# Minibinder variants against a Dickeya NIPSNAP family protein

The starting design is a 74-residue minibinder that lays its strands and loops across helices and a neighbouring strand of its target, a NIPSNAP family protein from Dickeya.

Target sequence: MMSVFQLRTYTLKTAAAASQYAEIWYRHIESLKLFHIATHGVFRPQENDRQVVALVSYADGVDIQATTLAYMSSDAFHADMAGFEMAMIENVEETQLVALPASPLQ

Starting design: QRPQKPPKKVEKLSEDRFRVIIETPYGLEVPVNVKFIGEDKVLINVLGLKMEPEAPREQSTPERVSEIVDEALN

The two are predicted to dock like this:
């Protein structure tokens, strides 16, 4: 059984938007659970105040693209984003990762 | 007859990069980044979901970019 991890880097147009989006991630942690997506950490880079970084994982055998589309279309996601202008998200980069043997995260 | 202009909001960021705002059925405005690569490919990035449809470089106009995004998402 092998979880697939994603390291997601969100770049916001302004530092204020990044602070707002970081707070939205408190809600995302809970809403992602409805889609069986685990959050392992959410971070602010020390040298870029316009970014939020999240490490998440999907259960083995999950169609990640389909699950992500379902989540982004869900009432829970839309509720999380209430009051936030999504156009302030300038870019999202993601790297898919598989844990090495003996990695603390599996 | 000329096709009707799409309702999407398109911003040109550079000669090869565009930003399209799409609206979900619930009214959320989702940003989509579009980058032309080489002569015949486009990278479309929807909040980290990446798609690479074929599109000629000469189609790097706001009107055509909106259509490319529509085709990729539908």
């Amino acid at each position: 059984m092998m979880s697939v991890f994603q390291l997601r880097t969100y770049t916001l147009k302004t530092a204020a938007a990044a602070s707002q989006y970081a707070e939205i991630w408190y809600r995302h942690i809970e809403s992602l659970k409805l889609f069986h997506i685990a959050t392992h950490g959410v971070f602010r880079p020390q040298e870029n105040d316009r970014q939020v970084v999240a490490l998440v994982s999907y259960a083995d055998g999950v169609d990640i693209q389909a699950t992500t589309l379902a989540y982004m279309s869900s009432d829970a996601f839309h509720a999380d984003m209430a009051g936030f202008e999504m156009a302030m998200i300038e870019n999202v980069e993601e790297t898919q990762l598989v844990a090495l043997p003996a990695s603390p995260l599996q | 007859q000329r096709p009707q202009k799409p309702p999407k909001k398109v911003e040109k960021l550079s000669e090869d990069r565009f930003r399209v705002i799409i609206e979900t059925p619930y009214g959320l405005e989702v940003p989509v980044n579009v980058k032309f690569i080489g002569e015949d490919k486009v990278l479309i990035n929807v909040l980290g979901l990446k798609m690479e449809p074929e599109a000629p470089r000469e189609q790097s106009t706001p009107e055509r970019v909106s259509e490319i995004v529509d085709e990729a998402l539908n």

Binder Leu47 sits against target Met72, Met86, Ile89 and Val92, and its backbone hydrogen-bonds to target Arg8. Binder Tyr26, Leu28, Val30, Pro31 and Leu49 extend the packing, while binder Arg19, Asn33, Asn45 and Lys50 supply polar contacts.

Every structure and binding effect here is computed, not measured. Each round mutates the incumbent, the best binder so far.

## Round 1: I21V, L49R, K50L

In a word, the prediction for I21V, L49R and K50L is worse, and by a wide margin. The variant cannot be placed reliably on the target. Likely costs are a charge where binder Leu49 met target Gln65 and Leu69, and removal of binder Lys50's salt bridge to target Glu93.

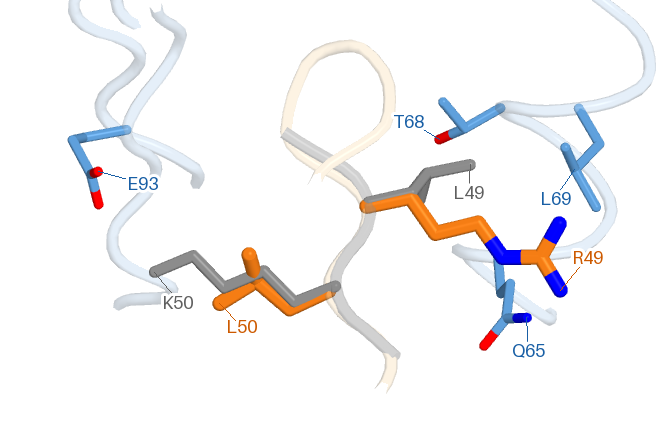
L49R and K50L laid onto the earlier pose near target Gln65, Leu69 and Glu93, with old side chains gray, new ones orange and target residues blue. In every panel, a dashed line is a polar contact in that particular model; some don't hold up in repeat predictions, and the text doesn't count them.

## Round 2: P31D

The P31D variant, set against the incumbent, is predicted to be a far weaker binder. Binder Pro31 rests on target Met86 and Ala87, whereas aspartate yields no dependable complex. A carboxylate probably suits this nonpolar patch poorly.

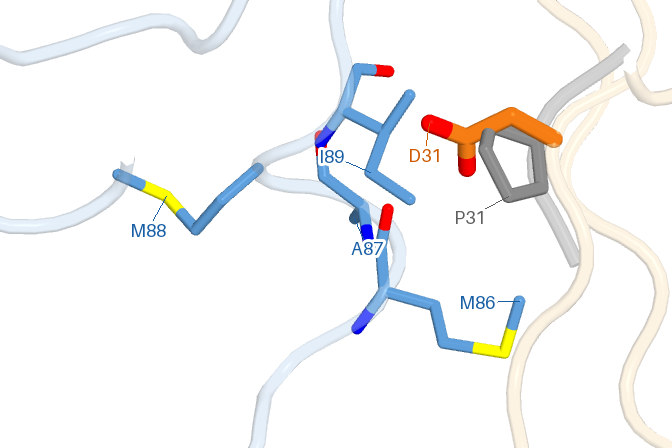
P31D laid onto the earlier pose near target Met86 and Ala87.

## Round 3: T24H, E29M, N33Q

The predicted affinity of the T24H, E29M, N33Q variant comes out behind the incumbent's. Its placement is uncertain. Binder Thr24 and Glu29 only graze the target, but binder Asn33 hydrogen-bonds to the backbone of target Glu90, a bond the longer glutamine may miss.

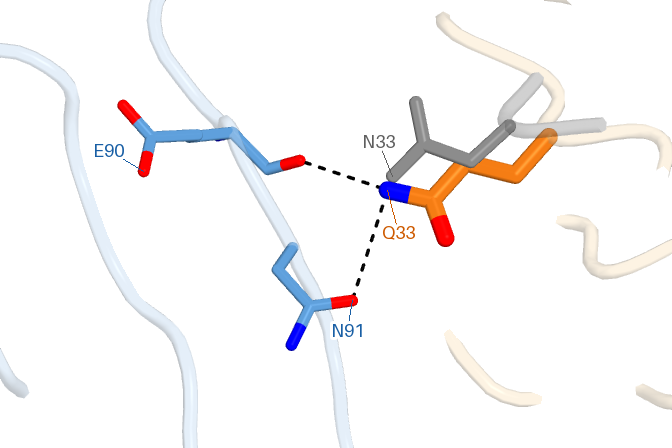
N33Q beside target Glu90 and Asn91.

## Round 4: Q4F

The binder with Q4F is predicted to outbind the incumbent, and replaces it. In this binder loop, Gln4 has no lasting contact, whereas Phe4 lies against target Leu69. Covering that hydrophobic side chain plausibly explains the gain. Binder Thr24, Tyr26 and Met51 also pick up target Ser73, Ser74 and Gln65, respectively.

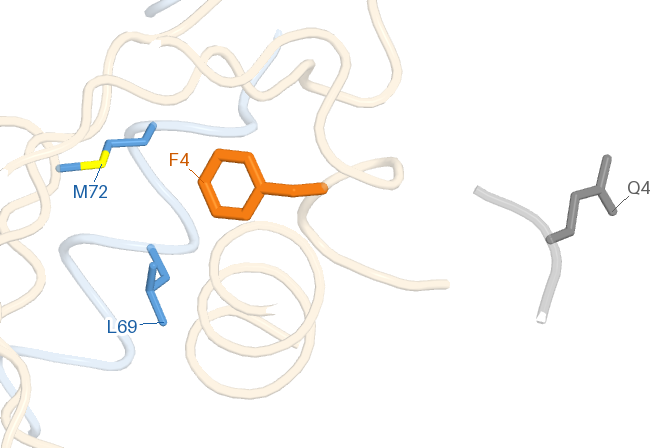
Q4F near target Leu69 and Met72, with the old binder laid onto the new pose.

## Round 5: F4S, R19V, L47M

With F4S, R19V and L47M, computed binding comes out far weaker than the incumbent's. Binder Met47 keeps the leucine's partners. However, binder Ser4 releases target Leu69, and binder Val19 loses arginine's hydrogen bonds to the target backbone at Ala87, Ile89 and Glu90. These losses are plausible causes, though neither is isolated.

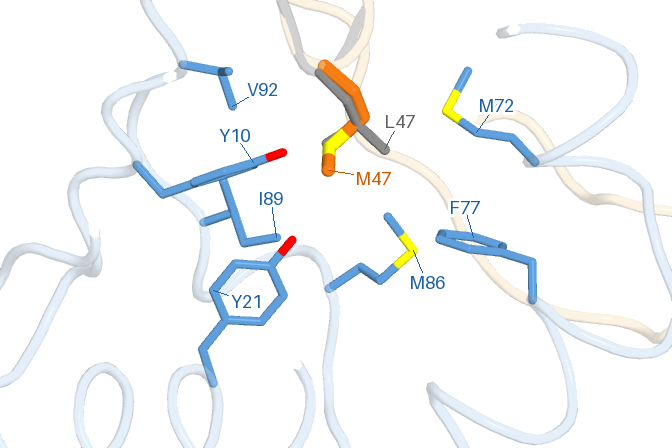
L47M among target Met72, Met86, Ile89 and Val92.

## Round 6: E29V

The E29V variant, built from the incumbent, is predicted to be the weaker binder. Both side chains merely brush target Met86, so the contacts do not explain the result.

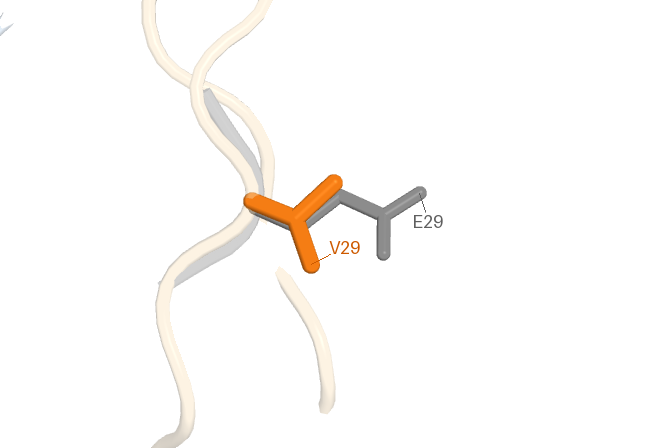
E29V, with no target residue close enough to be drawn.

## Round 7: R19M, E29V, L47K

Summed up briefly, the prediction for R19M, E29V and L47K is far worse. No convincing complex emerges. Lysine brings a charge to binder Leu47's hydrophobic site, methionine cannot reproduce binder Arg19's hydrogen bonds, and E29V is already unfavourable alone, so all may contribute.

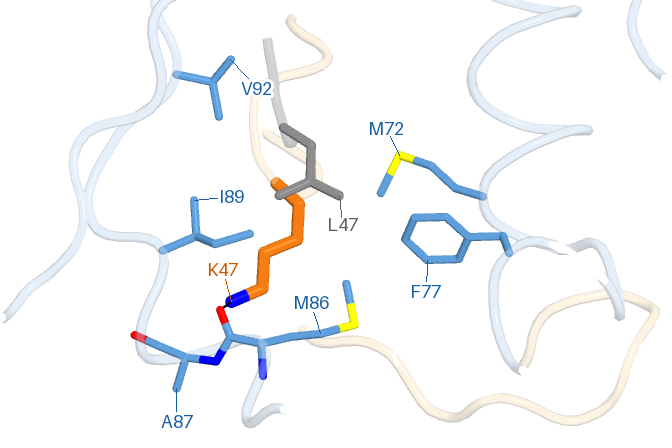
L47K among target Met72, Met86, Ile89 and Val92.

## Round 8: R19L, P31F, L49Y

Set against the incumbent, the R19L, P31F, L49Y variant is modelled as a much weaker binder. Its position on the target is unresolved. Binder Arg19's hydrogen-bonding group is gone, and aromatic rings may crowd the sites that binder Pro31 and Leu49 fill.

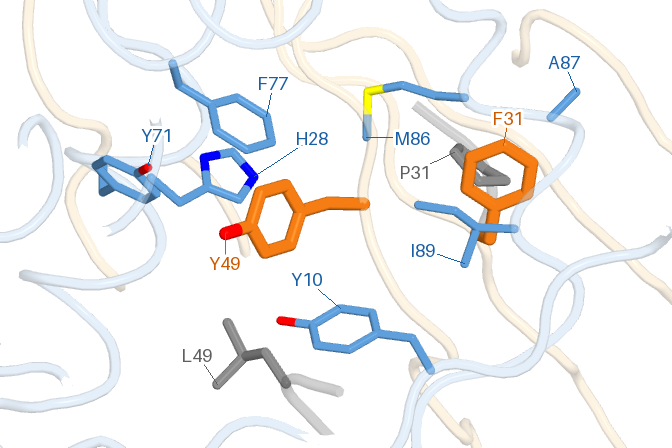
L49Y and P31F laid onto the earlier pose, with target Tyr71, Phe77 and Met86.

## Round 9: R19K, E29T, V46A

The computed affinity of the R19K, E29T, V46A variant falls far behind the incumbent's. Binder Lys19 stays near the like charge of target Lys13 without arginine's hydrogen bonds, and binder Ala46 scarcely reaches target Met72, which valine covers. Either could matter, as could replacing binder Glu29.

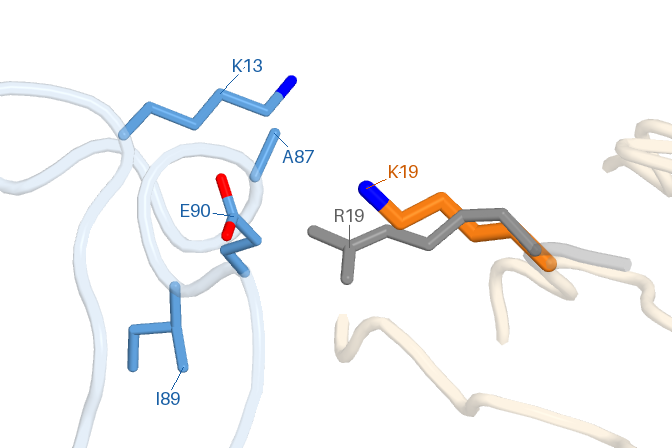
R19K near target Lys13, Ala87, Ile89 and Glu90.

## Round 10: G48R

The binder with G48R is expected to underperform the incumbent severely. Binder Gly48 sits in a loop skimming target Arg8, Val92 and Glu94, and the variant has no reliable placement. Arginine may be too bulky, repel target Arg8, or distort a turn that depends on glycine.

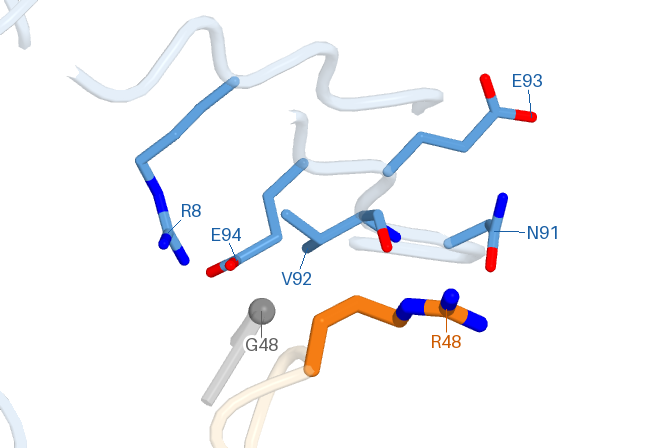
G48R near target Arg8, Val92 and Glu94.

## Round 11: P3T, F4V, Y26H

With P3T, F4V and Y26H, predicted binding comes out about equal, and the incumbent stays. Binder Val4 loses target Leu69. Meanwhile, binder Thr3 and His26 hydrogen-bond to target Ser73, the histidine also to target Asp75. These polar gains may offset the lost packing.

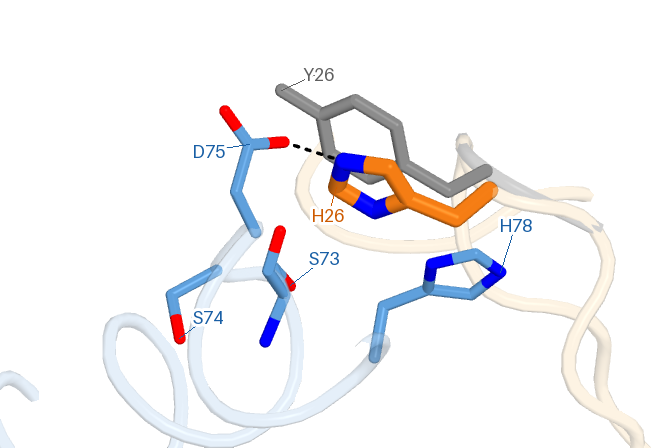
Y26H beside target Ser73, Asp75 and His78.

## Round 12: Y26K

Built from the incumbent, the Y26K variant is predicted to be neither stronger nor weaker, and is not kept. Binder Lys26 gains a salt bridge to target Asp75 but gives up tyrosine's contact with target Ser74, apparently an even trade.

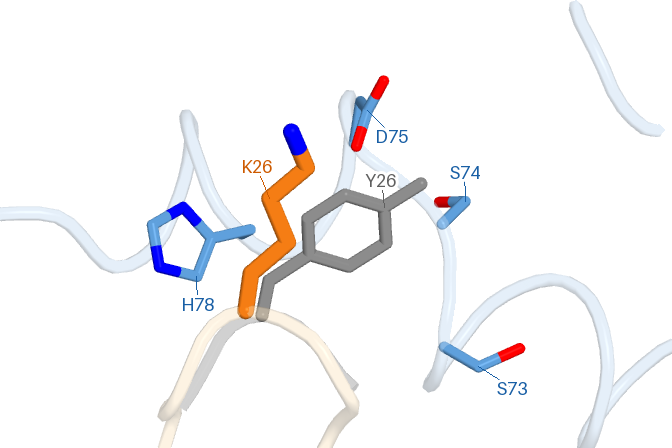
Y26K beside target Ser74, Asp75 and His78.

## Round 13: Y26F, L47K, G48Y

The computed verdict on Y26F, L47K and G48Y is far worse. No trustworthy complex forms. Since binder position 26 tolerates other side chains, the likelier causes are charge replacing binder Leu47 and bulk replacing binder Gly48.

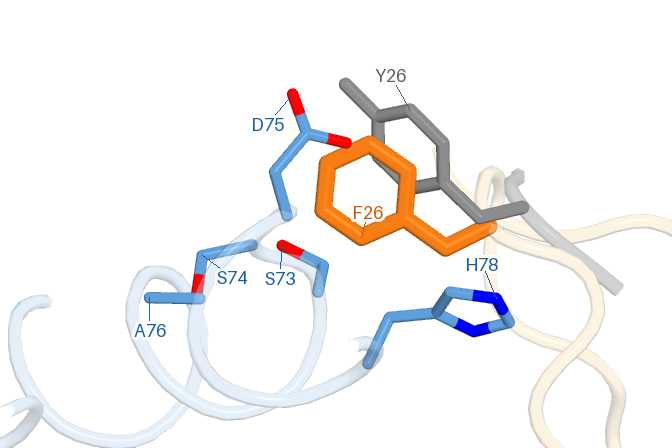
Y26F laid onto the earlier pose near target Ser74, Asp75 and His78.

## Round 14: L28M, N33I, K50Y

The L28M, N33I, K50Y variant is predicted to be a far weaker binder than the incumbent. Binder Met28 loses target Phe77, and binder Ile33 cannot hydrogen-bond to target Glu90. Binder Tyr50 exchanges the salt bridge to target Glu93 for contacts with target Val92 and Glu94, which seemingly fail to cover the losses.

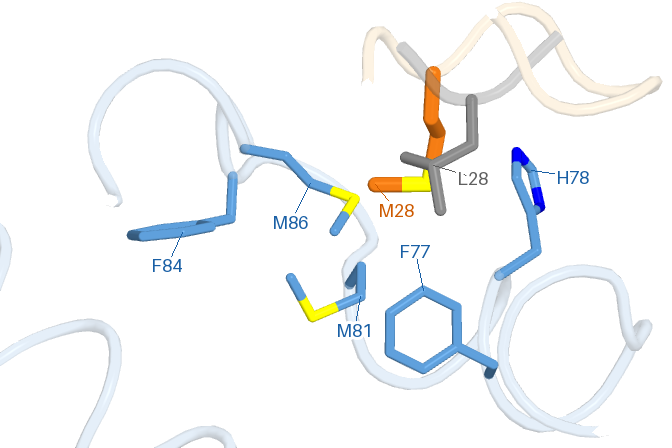
L28M among target Phe77, His78, Met81 and Met86.

## Round 15: Y26L, E29Y, P31I

The modelled affinity of the Y26L, E29Y, P31I variant comes out far behind the incumbent's. Without a dependable structure, the cause is unclear. Isoleucine may fit target Met86 and Ala87 less well than binder Pro31 does, and binder Glu29 is again replaced.

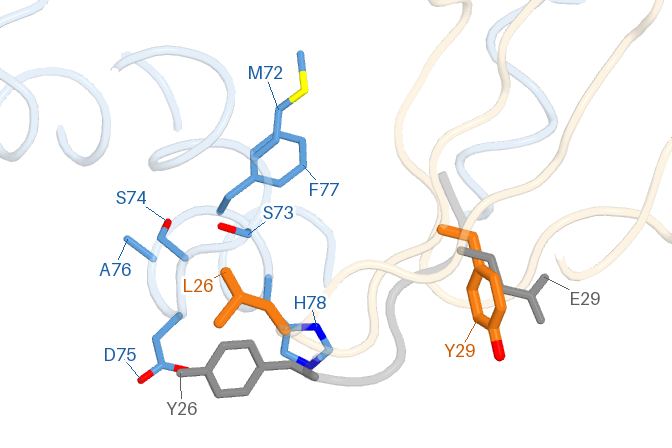
Y26L and E29Y laid onto the earlier pose, with target Ser74, Asp75 and His78.

## Round 16: T24V

The binder with T24V is predicted to match the incumbent, which stays. Binder Thr24 rests on target Ser73, whereas valine only grazes target Met72. The two side chains are similar in shape, suggesting that the hydroxyl is dispensable.

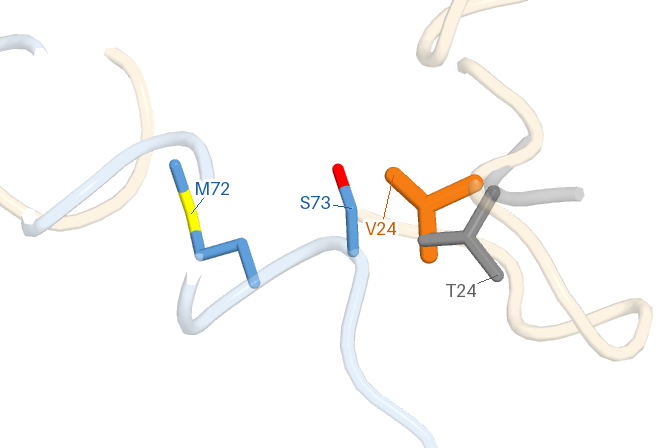
T24V beside target Met72 and Ser73.

## Round 17: P3F, Y26K, V30I

With P3F, Y26K and V30I, predicted binding comes out far stronger, and this variant becomes the incumbent. Binder Phe3 covers target Leu69 and Ala70, where proline only brushed target Ser73, and binder Phe4 now also reaches target Met72 and Ser73. Binder Ile30 closes onto target Met86, and binder Lys26 pairs with target Asp75.

Because Y26K alone is neutral, the added hydrophobic packing probably drives the gain, though P3F and V30I are not separated. The improvement comes despite binder Arg19 losing hydrogen bonds to target Ala87 and Ile89.

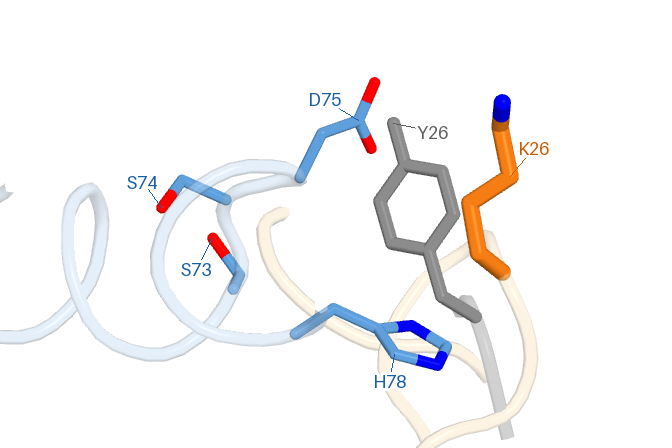
Y26K near target Ser73, Ser74, Asp75 and His78.

## Round 18: F3P, K26Y, M51L

The F3P, K26Y, M51L variant, built from the new incumbent, is predicted to be the weaker binder. Binder Pro3 and Leu51 both lack their predecessors' contact with target Leu69, and binder Tyr26 gives up the salt bridge to target Asp75. Thinner coverage of the target helix is a plausible cause.

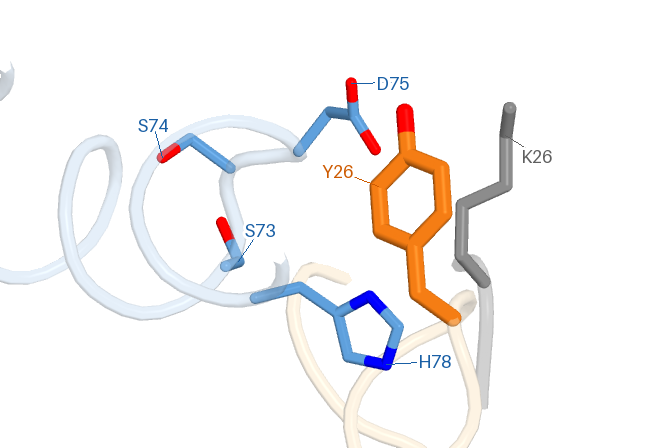
K26Y beside target Ser74, Asp75 and His78.

## Round 19: T24D

In short, the prediction for T24D is far worse. Binder Asp24 loses threonine's packing against target Ser73, and binder Phe4 leaves that residue too. Valine also loses the threonine's contact without penalty, so the likelier problem is a negative charge at this part of the interface.

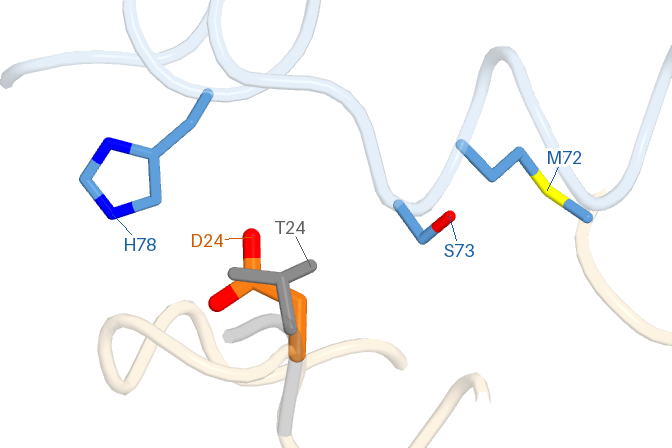
T24D near target Met72, Ser73 and His78.

## The final design

The best design comes from round 17. It carries P3F, Q4F, Y26K and V30I, has a confidently modelled interface, and is predicted to bind far more strongly than the start.

Final sequence: QRFFKPPKKVEKLSEDRFRVIIETPKGLEIPVNVKFIGEDKVLINVLGLKMEPEAPREQSTPERVSEIVDEALN

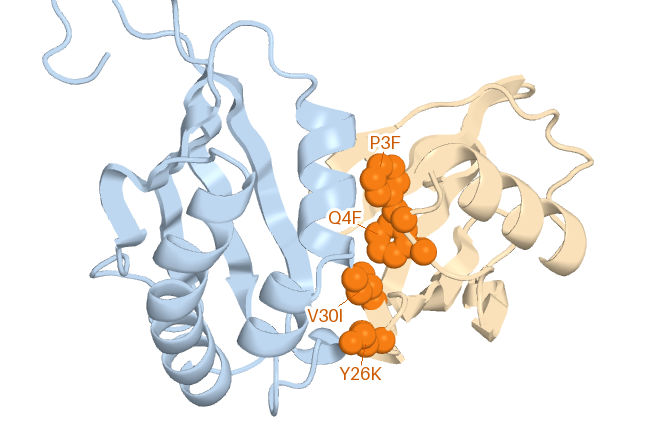
The final complex, with the target pale blue, the binder pale orange and side chains that differ from the start as orange spheres.

## What this target wants from a binder

The predictions favour broad hydrophobic coverage of the target's helices. Binder Phe3, Phe4, Leu49 and Met51 gather around target Leu69. Binder Val46 and Leu47 cover target Met72, binder Ile30, Pro31 and Leu47 meet target Met86, and binder Leu28 lies against target Phe77, His78 and Met81.

Elsewhere on the binder, they favour glycine at 48 and a small, uncharged threonine or valine at 24, while 26 accepts tyrosine or lysine. Glu29 is preferred to valine for reasons the contacts do not show. Arg19, Asn33 and Lys50 are safest retained, though they are only ever changed alongside other residues.

The clearest things to avoid are aspartate at binder positions 24 or 31 and arginine at 48. Combined mutations also argue against a positive charge in place of binder Leu47 or Leu49.